Researcher: How does a small helical binder grip a site made largely of loops, where greasy side chains lie among exposed backbone and charged groups? That is the problem posed by this glyoxalase/bleomycin resistance/extradiol dioxygenase family protein from Novosphingobium.

The target sequence is: MTVKGLDHVNIIAGDLDETARFYGDLLGLRRGETPGTAMGFKGAWLHDASGTPIIHLMAWNDDRHADLNRGSATGSIDHVALACEDFAGTLARCEALGVEHRVNDRKYGDLRQVFVRDPNNVMLELNFAGD

The starting minibinder is: SVSEEEKQIARRFLAHLRELLAKGDFDPLYVKLLLDEVVAFASPDPKASAALRVDANEFKEAREAGDRERMRAALQRFIEKFEAYVRSLEAQ

Folding the sequences together gives this model.
Amino acid sequence: MTVKGLDHVNIIAGDLDETARFYGDLLGLRRGETPGTAMGFKGAWLHDASGTPIIHLMAWNDDRHADLNRGSATGSIDHVALACEDFAGTLARCEALGVEHRVNDRKYGDLRQVFVRDPNNVMLELNFAGD
Amino acid sequence: SVSEEEKQIARRFLAHLRELLAKGDFDPLYVKLLLDEVVAFASPDPKASAALRVDANEFKEAREAGDRERMRAALQRFIEKFEAYVRSLEAQ
């Protein structure tokens, strides 16, 4: 089977609501219901500007995730890169929300980058190409 | 051990899947997304989860091809495997 692209990233959230708020407040990702929420499954989908659910969240569950390190690092995944717009607005929100961040301002041509960690210690590389 | 709440969620997933198969006029995108979520639900049992993913992937391929008969067959096989998983939870 030929890969057609990255479909989504699934994050096991130590605190589902806090995680969804982080992505909503900082990056404007819209939280939506999943088919499983009506069944009682604790999760959420986070939609980008085009309406695509690019991030899936599921709440940490002791039975389901017993073999994982709760609140741990992402293993061999160093970061997740997101294509973003509104560099200045994003920085302003980082400051207003008290989100620790690092900036690469056009270190590689016209690309500007902001690096932040989500509440689950997932490193995000926010890329602003020609913002 | 598996909590009663987790068993109830499994039962509700199974009942919903059976209803969709029986009606036959399901929304393919909705079902594809539901199957992905059921696979995630079953992740504590890697063997069960992997077996379910086979039919979830076949359903996805059938949807991309617009082949409703293949979609129904994949959903039926998925349900059979998930029934077995639910029974294993009930025994705990």

Modeller: All structures and outcomes here come from a prediction model, and real binding may differ. The binder's first helix lies along target M39 and G40 and reaches N61 and R64. Its second helix crosses target P35, F41 and W45.

Researcher: What does F13M + F41V do to the binder?

Modeller: Predicted affinity increases, and this becomes the running best. In the first helix, M13 keeps the packing on target M39 and F41 but loses G36. In the second, V41 still meets target F41 but gives up packing and a backbone hydrogen bond with R64. Lost contacts don't explain a gain, and neither mutation can be credited alone.

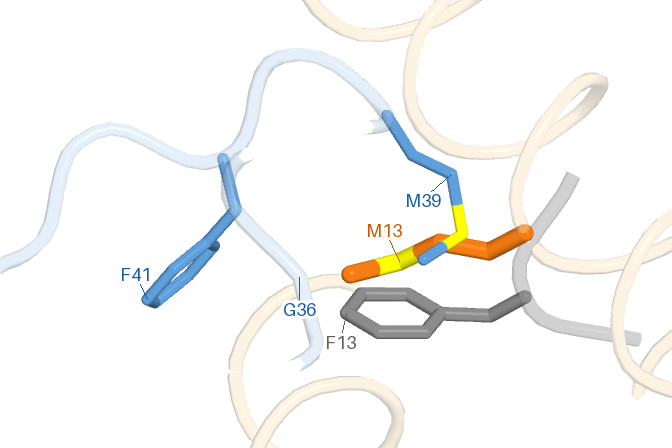
F13M beside target G36, M39 and F41, with the old side chain gray, the new one orange and target residues blue. The close-ups each come from a single predicted structure, whose polar contacts are dashed; the text follows the consensus of the predictions, so the two can differ.

Researcher: What about shortening an acid in the first helix, with E6->D?

Modeller: The prediction hardly moves, so E6 stays. Aspartate keeps the hydrogen bond to target N61 and the salt bridge with R64, while sitting near the like charge of D63.

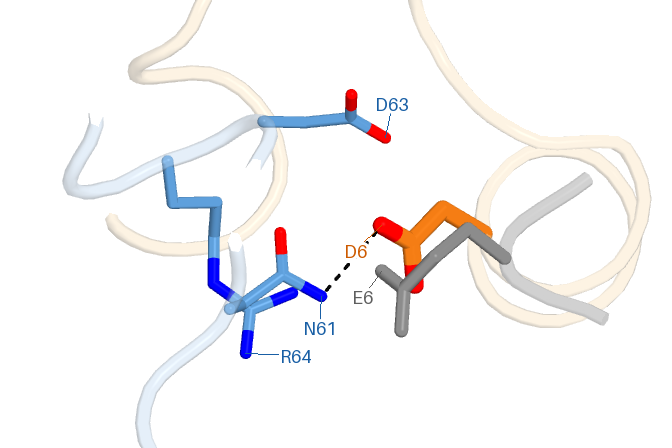
E6D with target N61, D63 and R64.

Researcher: And I9->L + M13->W + E37->Y?

Modeller: That design is predicted to bind far worse, and the model cannot place it reliably. Binder I9 and M13 had covered target G40, M39 and F41, while E37 hydrogen-bonded to T34 and the G36 backbone. Larger rings may crowd this patch, but the mutations can't be separated.

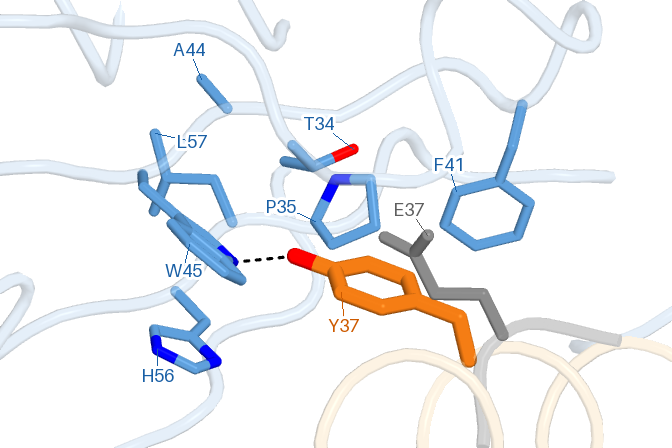
E37Y among target T34, P35, F41, A44, W45, H56 and L57.

Researcher: What happens with E37->V alone?

Modeller: Predicted affinity decreases sharply. Valine in this second-helix position still touches target F41, but cannot hydrogen-bond to T34 or G36. Those bonds probably anchor the target loop against the binder.

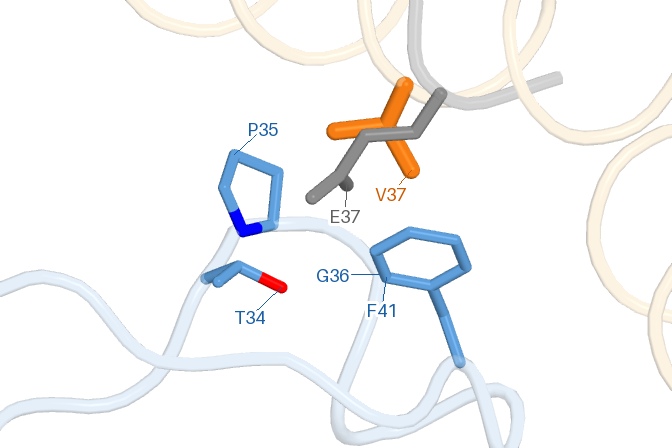
E37V with target T34, P35, G36 and F41.

Researcher: How does Y30->M + S43->Q fare?

Modeller: It comes out level in the prediction and isn't kept. At opposite ends of the second helix, methionine takes over tyrosine's contact with target P35, and glutamine rests against R64, which serine only grazed. The extra contact brings no evident benefit.

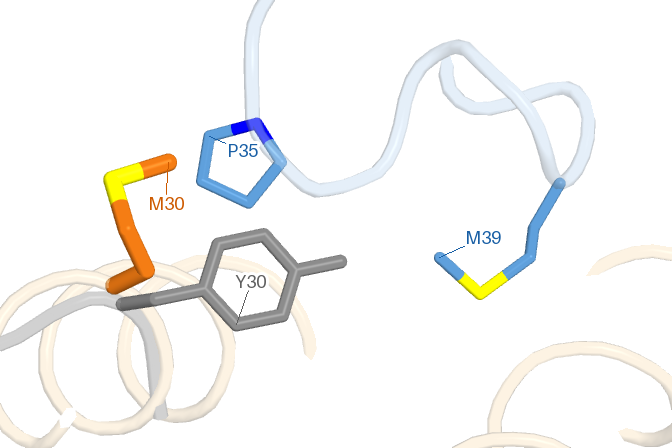
Y30M near target P35 and M39.

Researcher: And R12->K + Y30->W?

Modeller: Predicted affinity is essentially unchanged, and the running best stands. Binder K12 still lies against target M39 but loses arginine's hydrogen bond to its backbone. W30 spreads beyond target P35 to T34 and W45. A loss and a gain may cancel, or both may matter little.

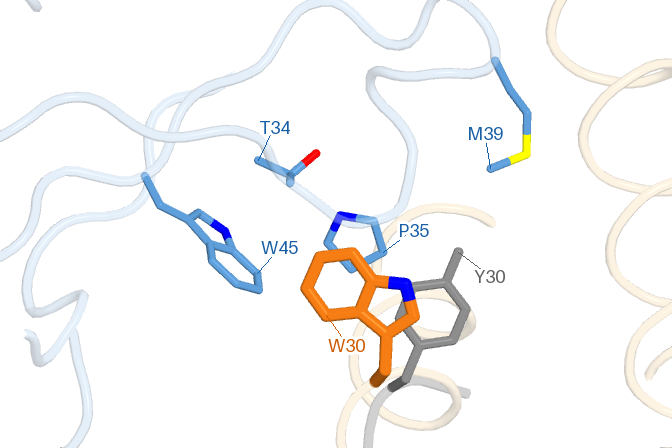
Y30W with target T34, P35, M39 and W45.

Researcher: What about Y30->A?

Modeller: This mutation is expected to hurt, so tyrosine stays. Alanine has no lasting contact with the target. Since designs with methionine or tryptophan held level, the position seems to need enough bulk to cover target P35, rather than a particular ring.

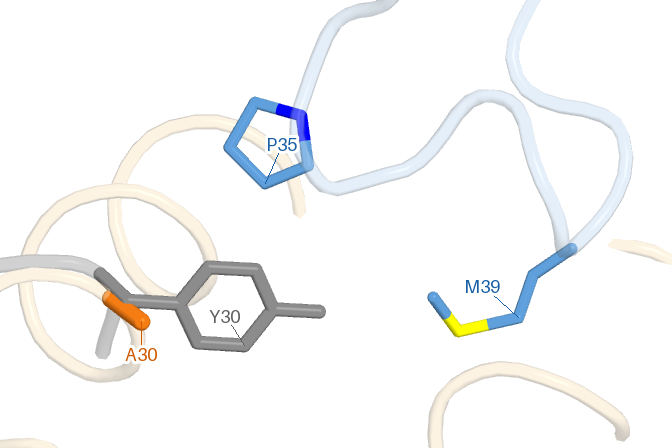
Y30A near target P35 and M39.

Researcher: What does L33->F do?

Modeller: It is predicted to bind better and joins the running best. Leucine, on the second helix, met only target W45, whereas phenylalanine also reaches P35 and H56. A broad, nonpolar ring plausibly fills the space among these cyclic side chains more fully.

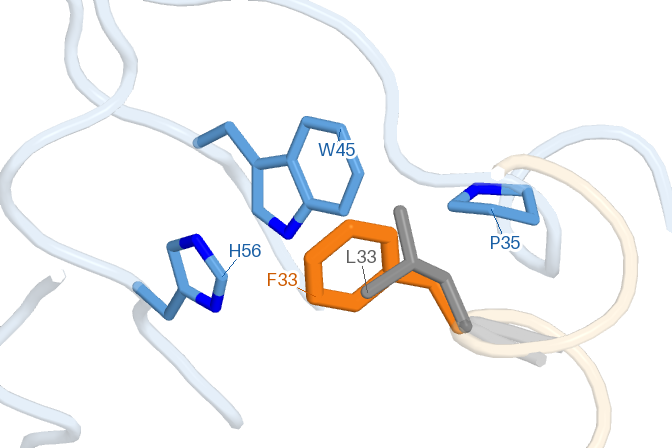
L33F with target P35, W45 and H56.

Researcher: And E6->Q + F33->Y?

Modeller: The pair falls far behind in the prediction, with no trustworthy binding arrangement. It removes the charge behind binder E6's salt bridge with target R64 and adds a hydroxyl to the ring beside W45 and H56. Burying that hydroxyl could be costly, but either mutation might be responsible.

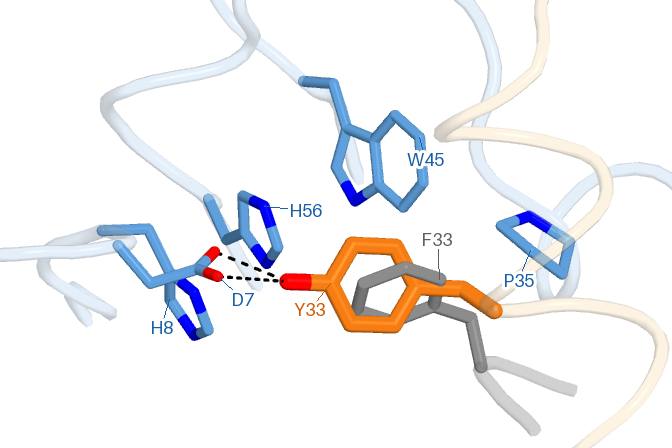
F33Y among target D7, H8, P35, W45 and H56.

Researcher: How about L34->F, next along the helix?

Modeller: Predicted affinity stays about the same, and leucine remains. The ring extends from target P35 to G36 and M39, but other contacts disappear: binder I9 with target F41, binder F33 with P35, and binder P44 with R64. The packing seems redistributed rather than improved.

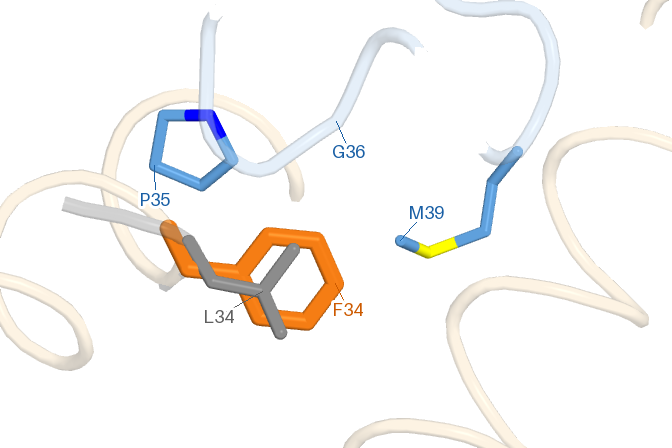
L34F with target P35, G36 and M39.

Researcher: And L34->Q?

Modeller: It is far inferior by the score, and where the binder sits becomes uncertain. Leucine and phenylalanine both offer target P35 a nonpolar surface. A polar amide there would probably shed water without finding good hydrogen-bond partners.

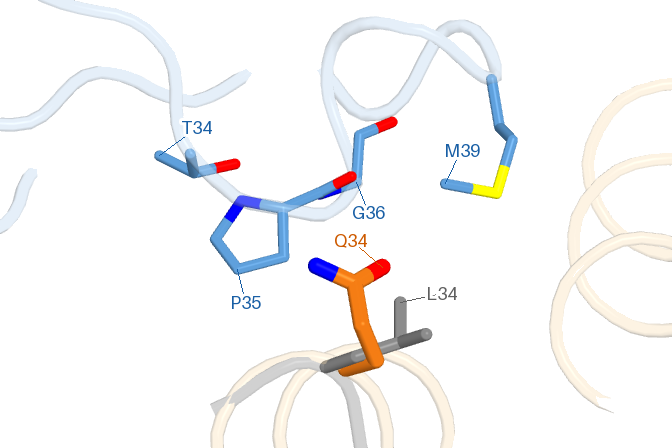
L34Q laid onto the earlier design's pose, with target T34, P35, G36 and M39.

Researcher: What comes of E5->Q + H16->V + P44->R?

Modeller: A large decrease in predicted affinity, with no dependable model of the complex. In the first helix, E5 had a salt bridge with target K42 and H16 lay against M39. Binder P44, in a loop, rested on target D63 and R64. Lost charge, shorter reach or an altered loop could each contribute.

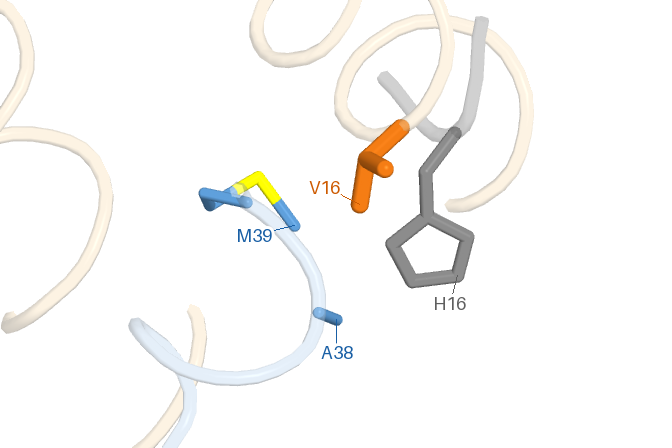
H16V beside target A38 and M39.

Researcher: What about E6->N + L34->F + A40->E?

Modeller: This design comes out ahead in the prediction and becomes the running best. Binder N6 hydrogen-bonds to target N61 and D63, giving up the R64 salt bridge. F34 again covers target P35, G36 and M39. Late in the second helix, A40 only brushed target R64. E40 makes a salt bridge and a backbone hydrogen bond with it, hydrogen-bonds to H65, and packs against F41, M58 and R64. Glutamate seems suited to a spot needing both a carbon stem and a charged tip. L34->F was neutral alone, which points toward the other mutations or the combination, without isolating either.

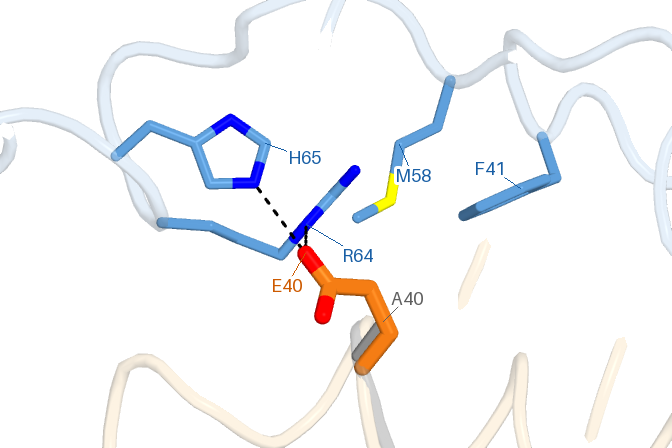
A40E with target F41, M58, R64 and H65.

Researcher: And S3->R + E37->R?

Modeller: Together they are expected to hurt badly. Near the binder's N-terminus, S3 loses its hydrogen bonds to target D63. R37 still bonds to target T34 and touches F41, but its backbone partner shifts from G36 to P35. Binder M13, Y30 and F33 also lose contacts with target F41, P35 and H56, respectively. Arginine may unsettle the loop's fit, though the loss at S3 could matter too.

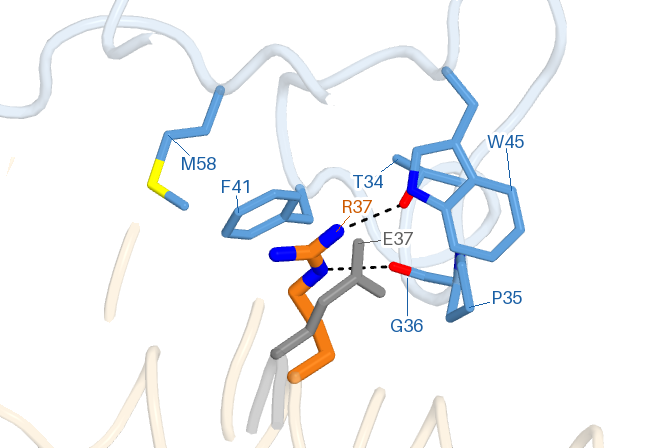
E37R among target T34, P35, G36, F41, W45 and M58.

Researcher: How does Y30->A + E40->A compare?

Modeller: It is predicted to bind worse and is dropped. Binder A30 only skims target P35, and A40 loses the bonds to R64 and H65, keeping faint contact with M58 and R64. Y30->A already hurt alone, so this doesn't reveal what E40 is worth.

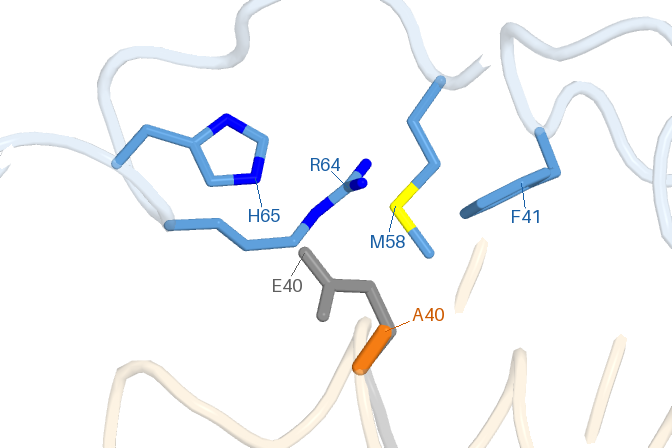
E40A with target F41, M58, R64 and H65.

Researcher: And V2->K + E40->L?

Modeller: Predicted affinity decreases steeply. Leucine cannot replace glutamate's polar bonds and makes only glancing contact with target M58 and R64. At the binder's N-terminus, K2 loses valine's faint contact with target D63, and S3's hydrogen bonds to D63 vanish. Both regions seem to loosen, so the blame can't be assigned.

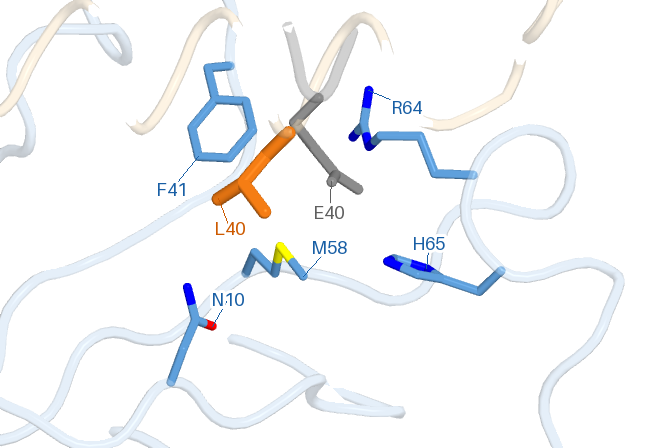
E40L among target N10, F41, M58, R64 and H65.

Researcher: Which design is best overall?

Modeller: The one carrying E6->N + F13->M + L33->F + L34->F + A40->E + F41->V. It is predicted to bind far better than the start, with a confidently modelled interface.

Its sequence is: SVSEENKQIARRMLAHLRELLAKGDFDPLYVKFFLDEVVEVASPDPKASAALRVDANEFKEAREAGDRERMRAALQRFIEKFEAYVRSLEAQ

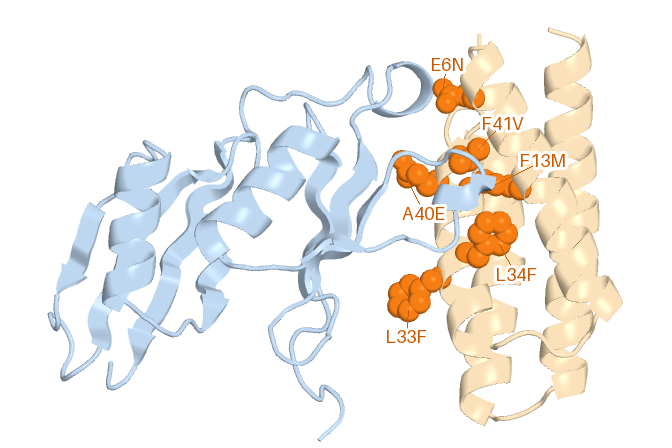
The whole final complex, with the target pale blue, the binder pale orange and side chains that differ from the start as orange spheres.

Researcher: So what does this target want from a binder?

Modeller: The predictions favor nonpolar cover for its loops, pinned by well-placed polar bonds. On the binder, that means a sizeable side chain at 30 and leucine or phenylalanine at 34 over target P35, plus phenylalanine at 33 against W45 and H56. Binder I9, M13, H16 and V41 complete the packing around target M39, G40 and F41.

The best-supported polar anchor is binder E37, bonded to target T34 and the G36 backbone. The favored design also sets E40 against target R64 and H65, and S3 and N6 against the N61 and D63 patch, though their separate contributions are unresolved.

The predictions argue against alanine at binder position 30, glutamine at 34 and valine at 37. Tyrosine at 33, tyrosine or arginine at 37, and alanine or leucine at 40 are suspect, but appeared only alongside other mutations. Extra contacts alone do not reliably raise predicted affinity.